The binder covers a patch on the TonB C-terminal domain-containing protein of Pacificimonas flava, where a helix carrying both charged and nonpolar side chains lies beside a short strand and adjoining loops.

Target sequence: MLMVAPAVLAWAGPVKAAWRERAVSHIVSHQVMPRSAELRGVSCRTNLTITVDGNGLVTRYDVAPRCSSDILARATDDLMLTLPQFPPPPQRKGGTAVLPISWPPTG

Starting binder, a 70-residue miniprotein: MNSFFAKLAAALNEEEQFEAFLAEARANGMKLSRRKGRAIFRLLRQKYKELSDEEFFEEVEAFIERIREQ

Here is the predicted structure of the unmutated complex.
Amino acid sequence: MLMVAPAVLAWAGPVKAAWRERAVSHIVSHQVMPRSAELRGVSCRTNLTITVDGNGLVTRYDVAPRCSSDILARATDDLMLTLPQFPPPPQRKGGTAVLPISWPPTG
Amino acid sequence: MNSFFAKLAAALNEEEQFEAFLAEARANGMKLSRRKGRAIFRLLRQKYKELSDEEFFEEVEAFIERIREQ
């Protein structure tokens, strides 16, 4: 009897939801609210669409809608460009996910 | 900004441009594996896809400086 773990099980709802929670925590733990944004009292809530490889390294991202604050829009890009790789995705199969991101971080 | 780096890098072929980016980032204190550096370089290319190579490397310099100052 040969059991094959199909790709759909690796990214099925409960498993994907658990990984997404870890991914959001990973983002929050690396966010640093820019001092200039704190002084101005600006905030942003947006969605991050990411593609990761089997090791959790970001290979593509998009932020939509763009934060209305240029300070926070740049901080989001700089975060994504420097973020340590995410936890490995389920079964180390790369994929795409949509994650909420907020400034200040709601952690 | 040091546009001399941007002018020199812009004259290189694509692989040499990546090597120049990686060397500059590491010289400014970023701890990057080659694999992570290539991922960052590709993300920067996507972000700045409409810029000339010289303008692109000016933005790369600015990015590296911002990260160094953090």
């Amino acid at each position: 009897m040969l059991m094959v773990a199909p790709a759909v099980l690796a990214w099925a709802g409960p498993v994907k939801a658990a990984w997404r929670e870890r991914a959001v925590s990973h983002i929050v733990s690396h966010q640093v609210m820019p001092r200039s944004a704190e002084l101005r009292g600006v905030s942003c809530r947006t969605n991050l669409t990411i593609t990761v490889d089997g090791n959790g390294l970001v290979t593509r991202y998009d932020v939509a809608p763009r934060c209305s604050s240029d300070i926070l829009a740049r901080a989001t890009d700089d975060l994504m460009l420097t973020l340590p790789q995410f936890p490995p995705p389920p079964q180390r199969k790369g994929g795409t996910a949509v994650l909420p991101i907020s400034w200040p971080p709601t952690g | 900004m040091n546009s001399f780096f941007a002018k020199l890098a812009a004259a290189l072929n694509e692989e040499e441009q990546f090597e120049a980016f990686l060397a500059e980032a590491r010289a400014n204190g970023m701890k990057l594996s080659r694999r992570k550096g290539r991922a960052i370089f590709r993300l920067l290319r996507q972000k700045y896809k409409e810029l000339s190579d010289e303008e692109f490397f000016e933005e790369v310099e600015a990015f590296i400086e911002r990260i160094r100052e953090q």

The target's helix presents R74, D77, D78, M80, L81 and T82, and its strand T59, R60 and Y61. Its loops add L57, V58, P84 and Q85. The binder meets this surface with its third and fourth helices. Every structure, gain, loss and tie described here is a computational estimate. Each variant is compared with the parent sequence, the best design so far, and all swaps are in the binder.

With A39G+R66D applied, predicted binding is greatly reduced. In the parent, A39 rests on the target's L57, while R66 lies against the target's R74, despite their like charges, and forms a salt bridge with its D78. The variant cannot be placed reliably. Glycine may loosen the third helix and aspartate may repel D78, but the effects cannot be separated.

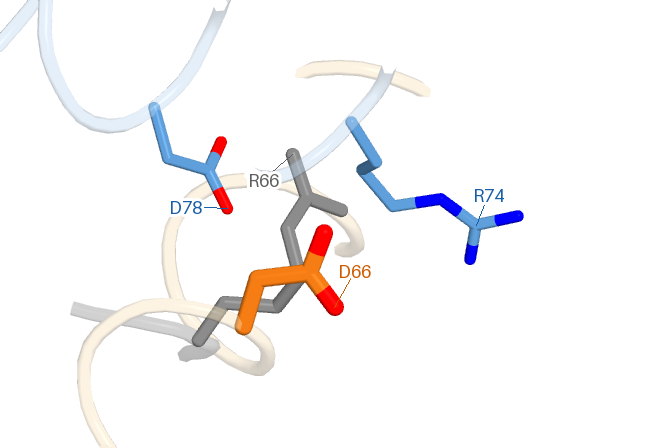
R66D near the target's R74 and D78, with the old side chain gray, the new one orange and target residues blue. In every panel, a dashed line is a polar contact in that particular model; only those that persist from model to model count as bonds in the text.

For the binder carrying R35Y+L44W, the modelled association is disfavored. Both positions are on the third helix, where R35 pairs with the target's D53 and touches L57, and L44 contacts the target's L81. No dependable arrangement emerges; either the lost charge or tryptophan's bulk could be responsible.

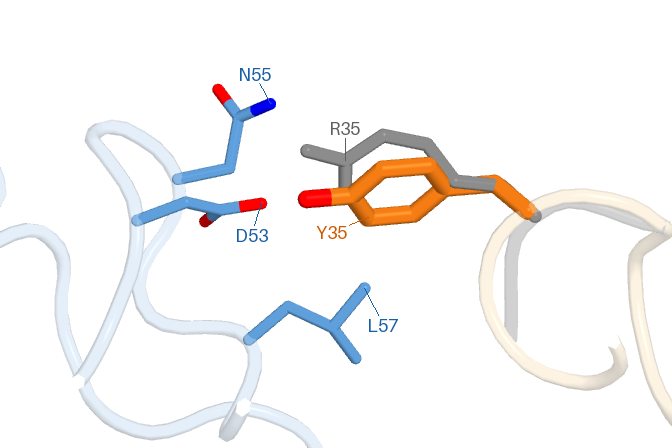
R35Y, overlaid on the parent's pose, with the target's D53, N55 and L57.

Computed binding by the K36S+L44E variant trails far behind the parent's. K36, on the third helix, had touched the target's L57 and hydrogen-bonded to the backbone of L83. The new complex is uncertain, though a short serine would lose reach and glutamate would bring charge to the target's nonpolar L81.

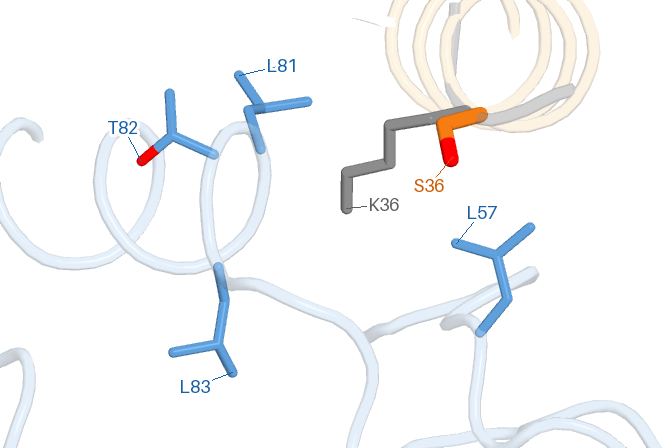
K36S, overlaid on the parent's pose, with the target's L57 and L81 to L83.

With R66K, predicted binding weakens sharply, and the binder's placement becomes unreliable. Lysine keeps the positive charge on the fourth helix, so charge alone seems insufficient. Arginine's flat guanidinium group may be what allows it to lie against the target's R74 while pairing with D78.

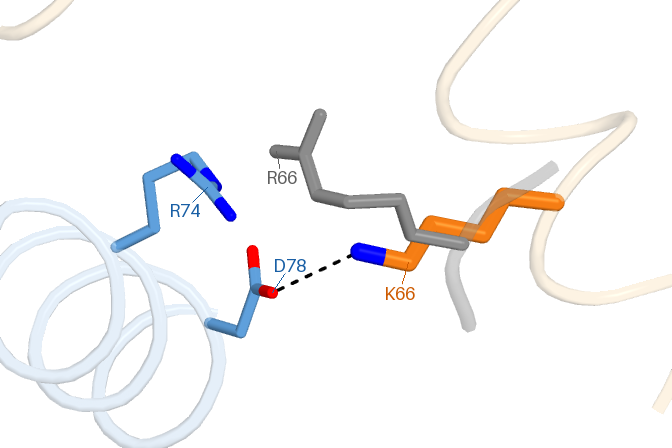
R66K with the target's R74 and D78.

Q46L is computed to be favorable and enters the parent sequence. Either side chain at this third-helix position only grazes the target's T59 and R60. Elsewhere, the binder's I40 gains contact with P84, while K36 loses its backbone hydrogen bond and L43 leaves L81. These contacts do not clearly explain the gain.

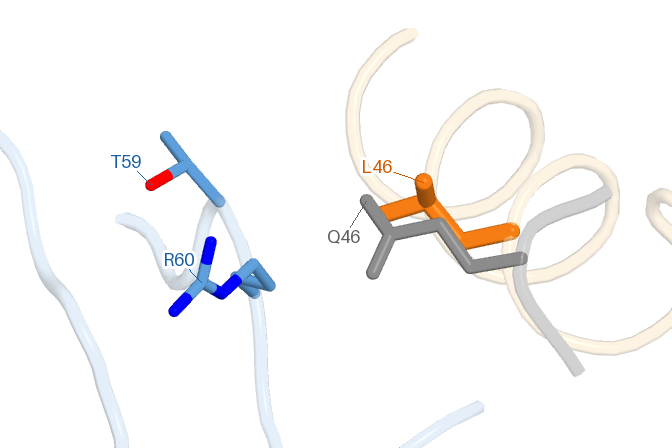
Q46L with the target's T59 and R60.

With L43M+R66Q applied, binding is expected to fall steeply. L43, on the third helix, had covered the target from V58 to Y61, and the variant finds no trustworthy position. Glutamine cannot form the salt bridge with the target's D78, which may be explanation enough; methionine's share is unknown.

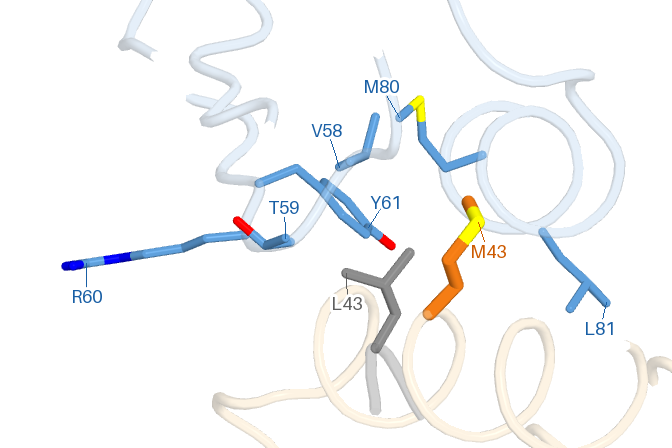
L43M with the target's V58 to Y61, M80 and L81.

For the binder carrying I40T, the modelled association is strongly favored, and the swap is kept. Isoleucine on the third helix had touched the target's L81 and P84. Threonine stays against L81 and adds a hydrogen bond to its backbone, probably anchoring the helix through a polar group that isoleucine could not satisfy. The binder's F63 also gains contact with D78, while A39 loses L57.

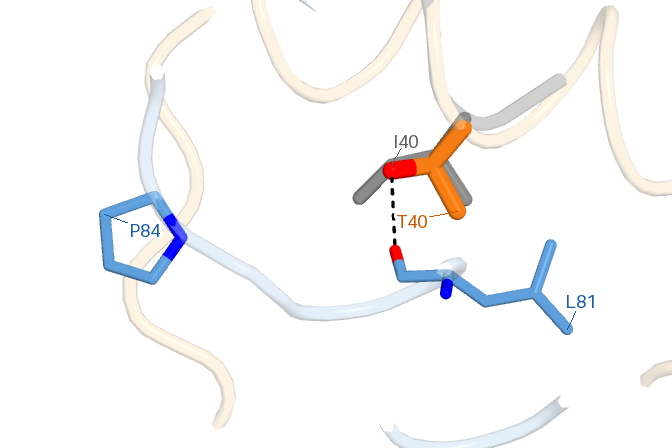
I40T with the target's L81 and P84.

Predicted binding by the K47R+R66A variant falls well short of the parent's. At position 47 on the third helix, arginine preserves lysine's packing and salt bridge with the target's D77. Alanine at 66 holds no lasting contact, T40 loses its hydrogen bond, and the binder's F63 and I67 part from D78. R66A is the likelier cause, although it is not isolated.

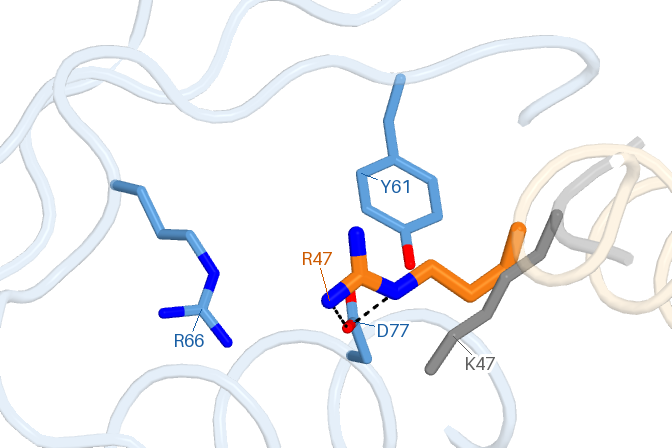
K47R with the target's Y61, D77 and its own R66.

With R66N, computed binding drops markedly. Asparagine hydrogen-bonds to the target's D78, but the salt bridge and the contact with R74 are gone. A short, neutral partner is apparently a poor substitute for arginine.

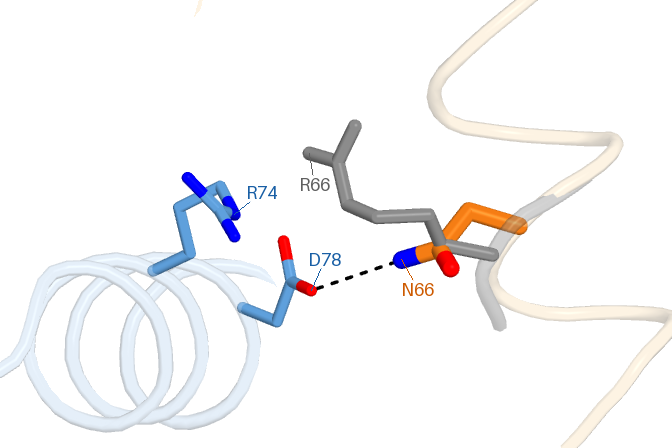
R66N with the target's R74 and D78.

M30Y is predicted to be unfavorable. This loop methionine only brushes the target's T82, and tyrosine brushes L81 as well. Such faint contacts leave the loss unexplained.

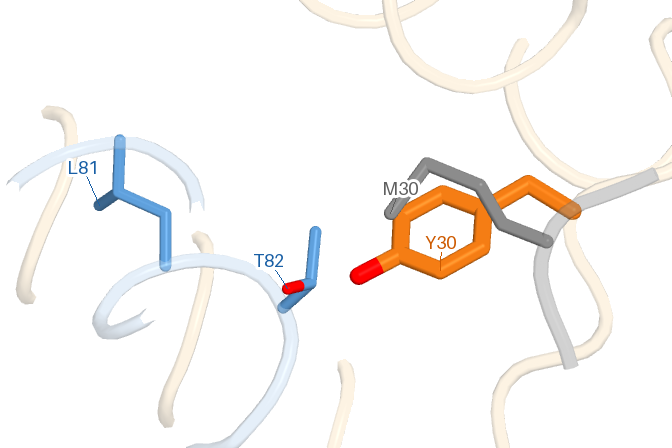
M30Y with the target's L81 and T82.

With L43K applied, modelled binding is much reduced. Leucine had nestled against the target's T59, Y61 and L81. Lysine keeps L81 and hydrogen-bonds to the backbone of M80 and L83, but the binder shifts. Its Q70 meets the target's V32, while R35, K47 and I67 lose packing against L57, D77 and D78, respectively. The new bonds seem not to repay the disruption of a nonpolar seat.

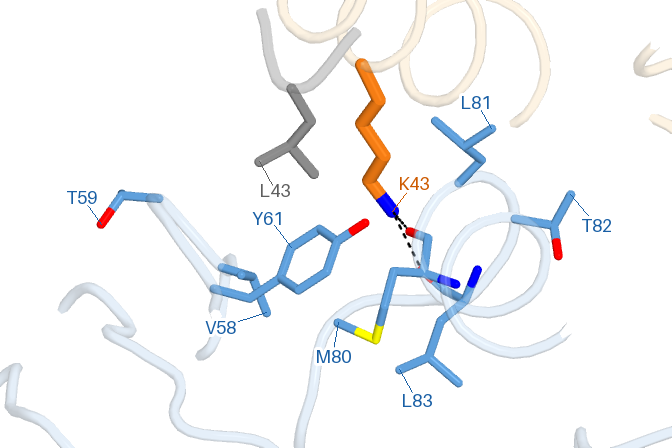
L43K with the target's V58, T59, Y61 and M80 to L83.

For the binder carrying R35E+K36E, the predicted association is favored, and both swaps join the parent sequence. R35 had rested on the target's L57, which E35 scarcely reaches. K36, by now touching the target's T82 and again bonded to the L83 backbone, gives way to a glutamate that lies on P84 and hydrogen-bonds to the Q85 backbone. The binder's A39 regains L57, while K47 loses its packing on D77. The new hold on the loop may help, but neither swap is tested alone.

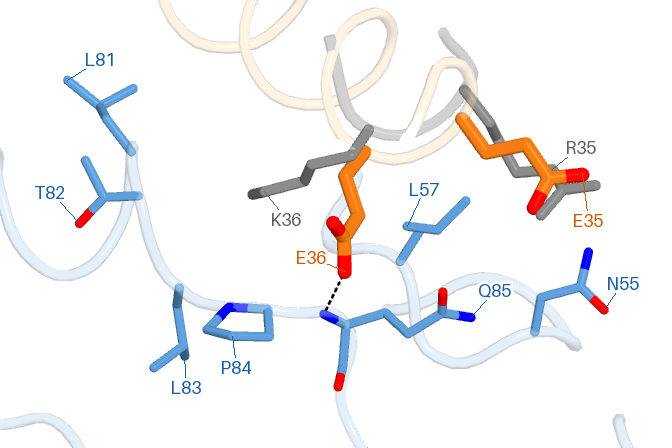
R35E+K36E with the target's N55, L57 and L81 to Q85.

Computed binding by the L46Q+E50G variant resembles the parent's, so the parent stays. The restored glutamine hydrogen-bonds to the backbone of the target's T59, which leucine only skims, and loop position 50 makes no lasting contact either way. Leucine at 46 thus appears dispensable in this setting.

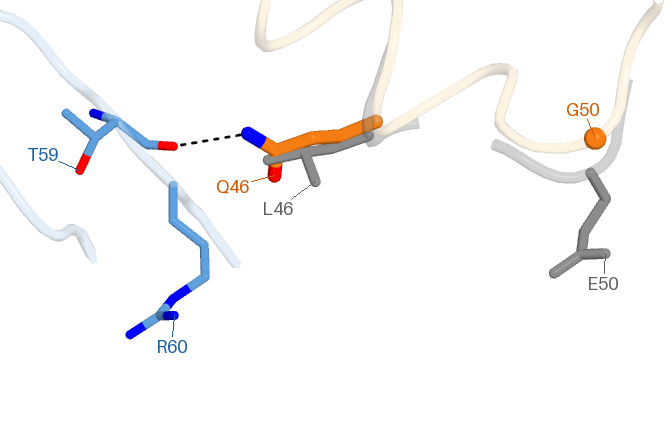
L46Q+E50G with the target's T59 and R60.

With L12K+E61D, predicted binding holds steady, and neither swap is kept. These positions, in a loop and on the fourth helix, engage the target neither before nor after. The binder's E36 picks up contact with L57 to no evident benefit.

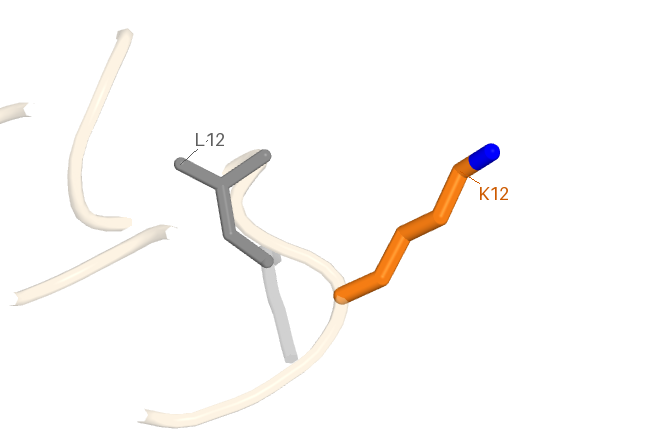
L12K, with no target residue near enough to show.

F63D is computed to be highly unfavorable. Phenylalanine on the fourth helix had covered the target's L81 and T82. Aspartate still touches L81 but sets a negative charge near D78. The binder's T40 loses its hydrogen bond and L43 its contact with L81, although I67 reaches L81 and E36 reaches L57. Repulsion and lost nonpolar cover plausibly both contribute.

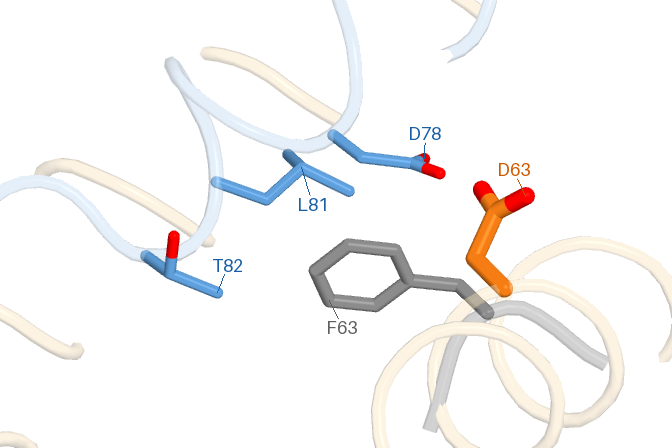
F63D with the target's D78, L81 and T82.

With K49A applied, binding is expected to be maintained, and the parent is unchanged. Neither residue at this loop position has a stable contact with the target.

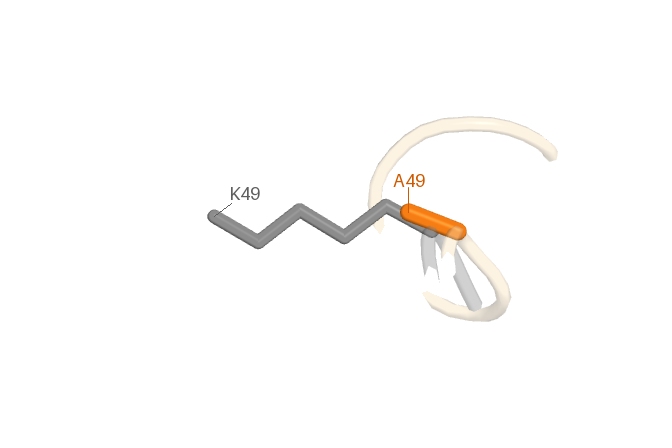
K49A, with no target residue close by.

For the binder carrying A9R, the modelled association is on par with the parent's, and the swap is dropped. Both side chains stay clear of the target on the first helix, so the added charge presumably has no partner there.

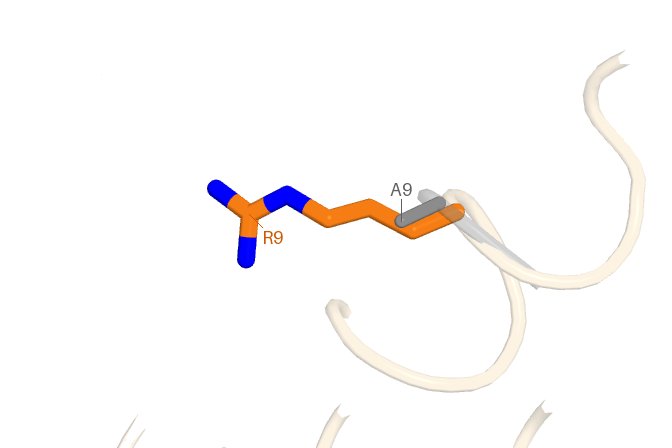
A9R, with no target residue in range.

The best design combines R35E+K36E+I40T+Q46L. Its interface is modelled with confidence, and it is predicted to bind far better than the starting binder.

Final sequence: MNSFFAKLAAALNEEEQFEAFLAEARANGMKLSREEGRATFRLLRLKYKELSDEEFFEEVEAFIERIREQ

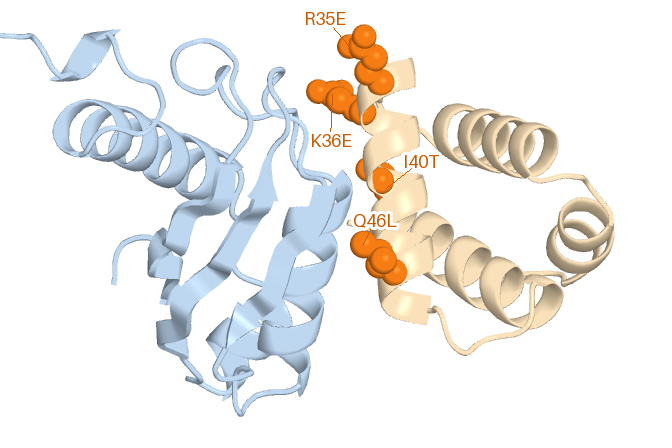
The final complex, with the target pale blue, the binder pale orange and the changed side chains as orange spheres.

The predictions favor a binder that surrounds the target's L81 with nonpolar side chains, here L43, L44 and F63, and bonds to its backbone through a small polar residue, T40. L43 also covers the neighboring strand, A39 rests on the target's L57, and I67 lies on its D78 and T82. The acidic side of the target's helix suits positive partners: K47 for D77 and, specifically, arginine at 66 for D78 and the adjacent R74. Glutamates at 35 and 36 are favored as a pair, with E36 holding the target's loop at P84 and Q85.

The computed results argue against replacing the binder's R66, even with lysine, and against lysine at 43, aspartate at 63 or tyrosine at 30. Bulk or charge at 44 and glycine at 39 are suspect, though seen only alongside other swaps. The changes tried at 9, 12, 49, 50 and 61, which have no steady contact with the target, bring no predicted advantage.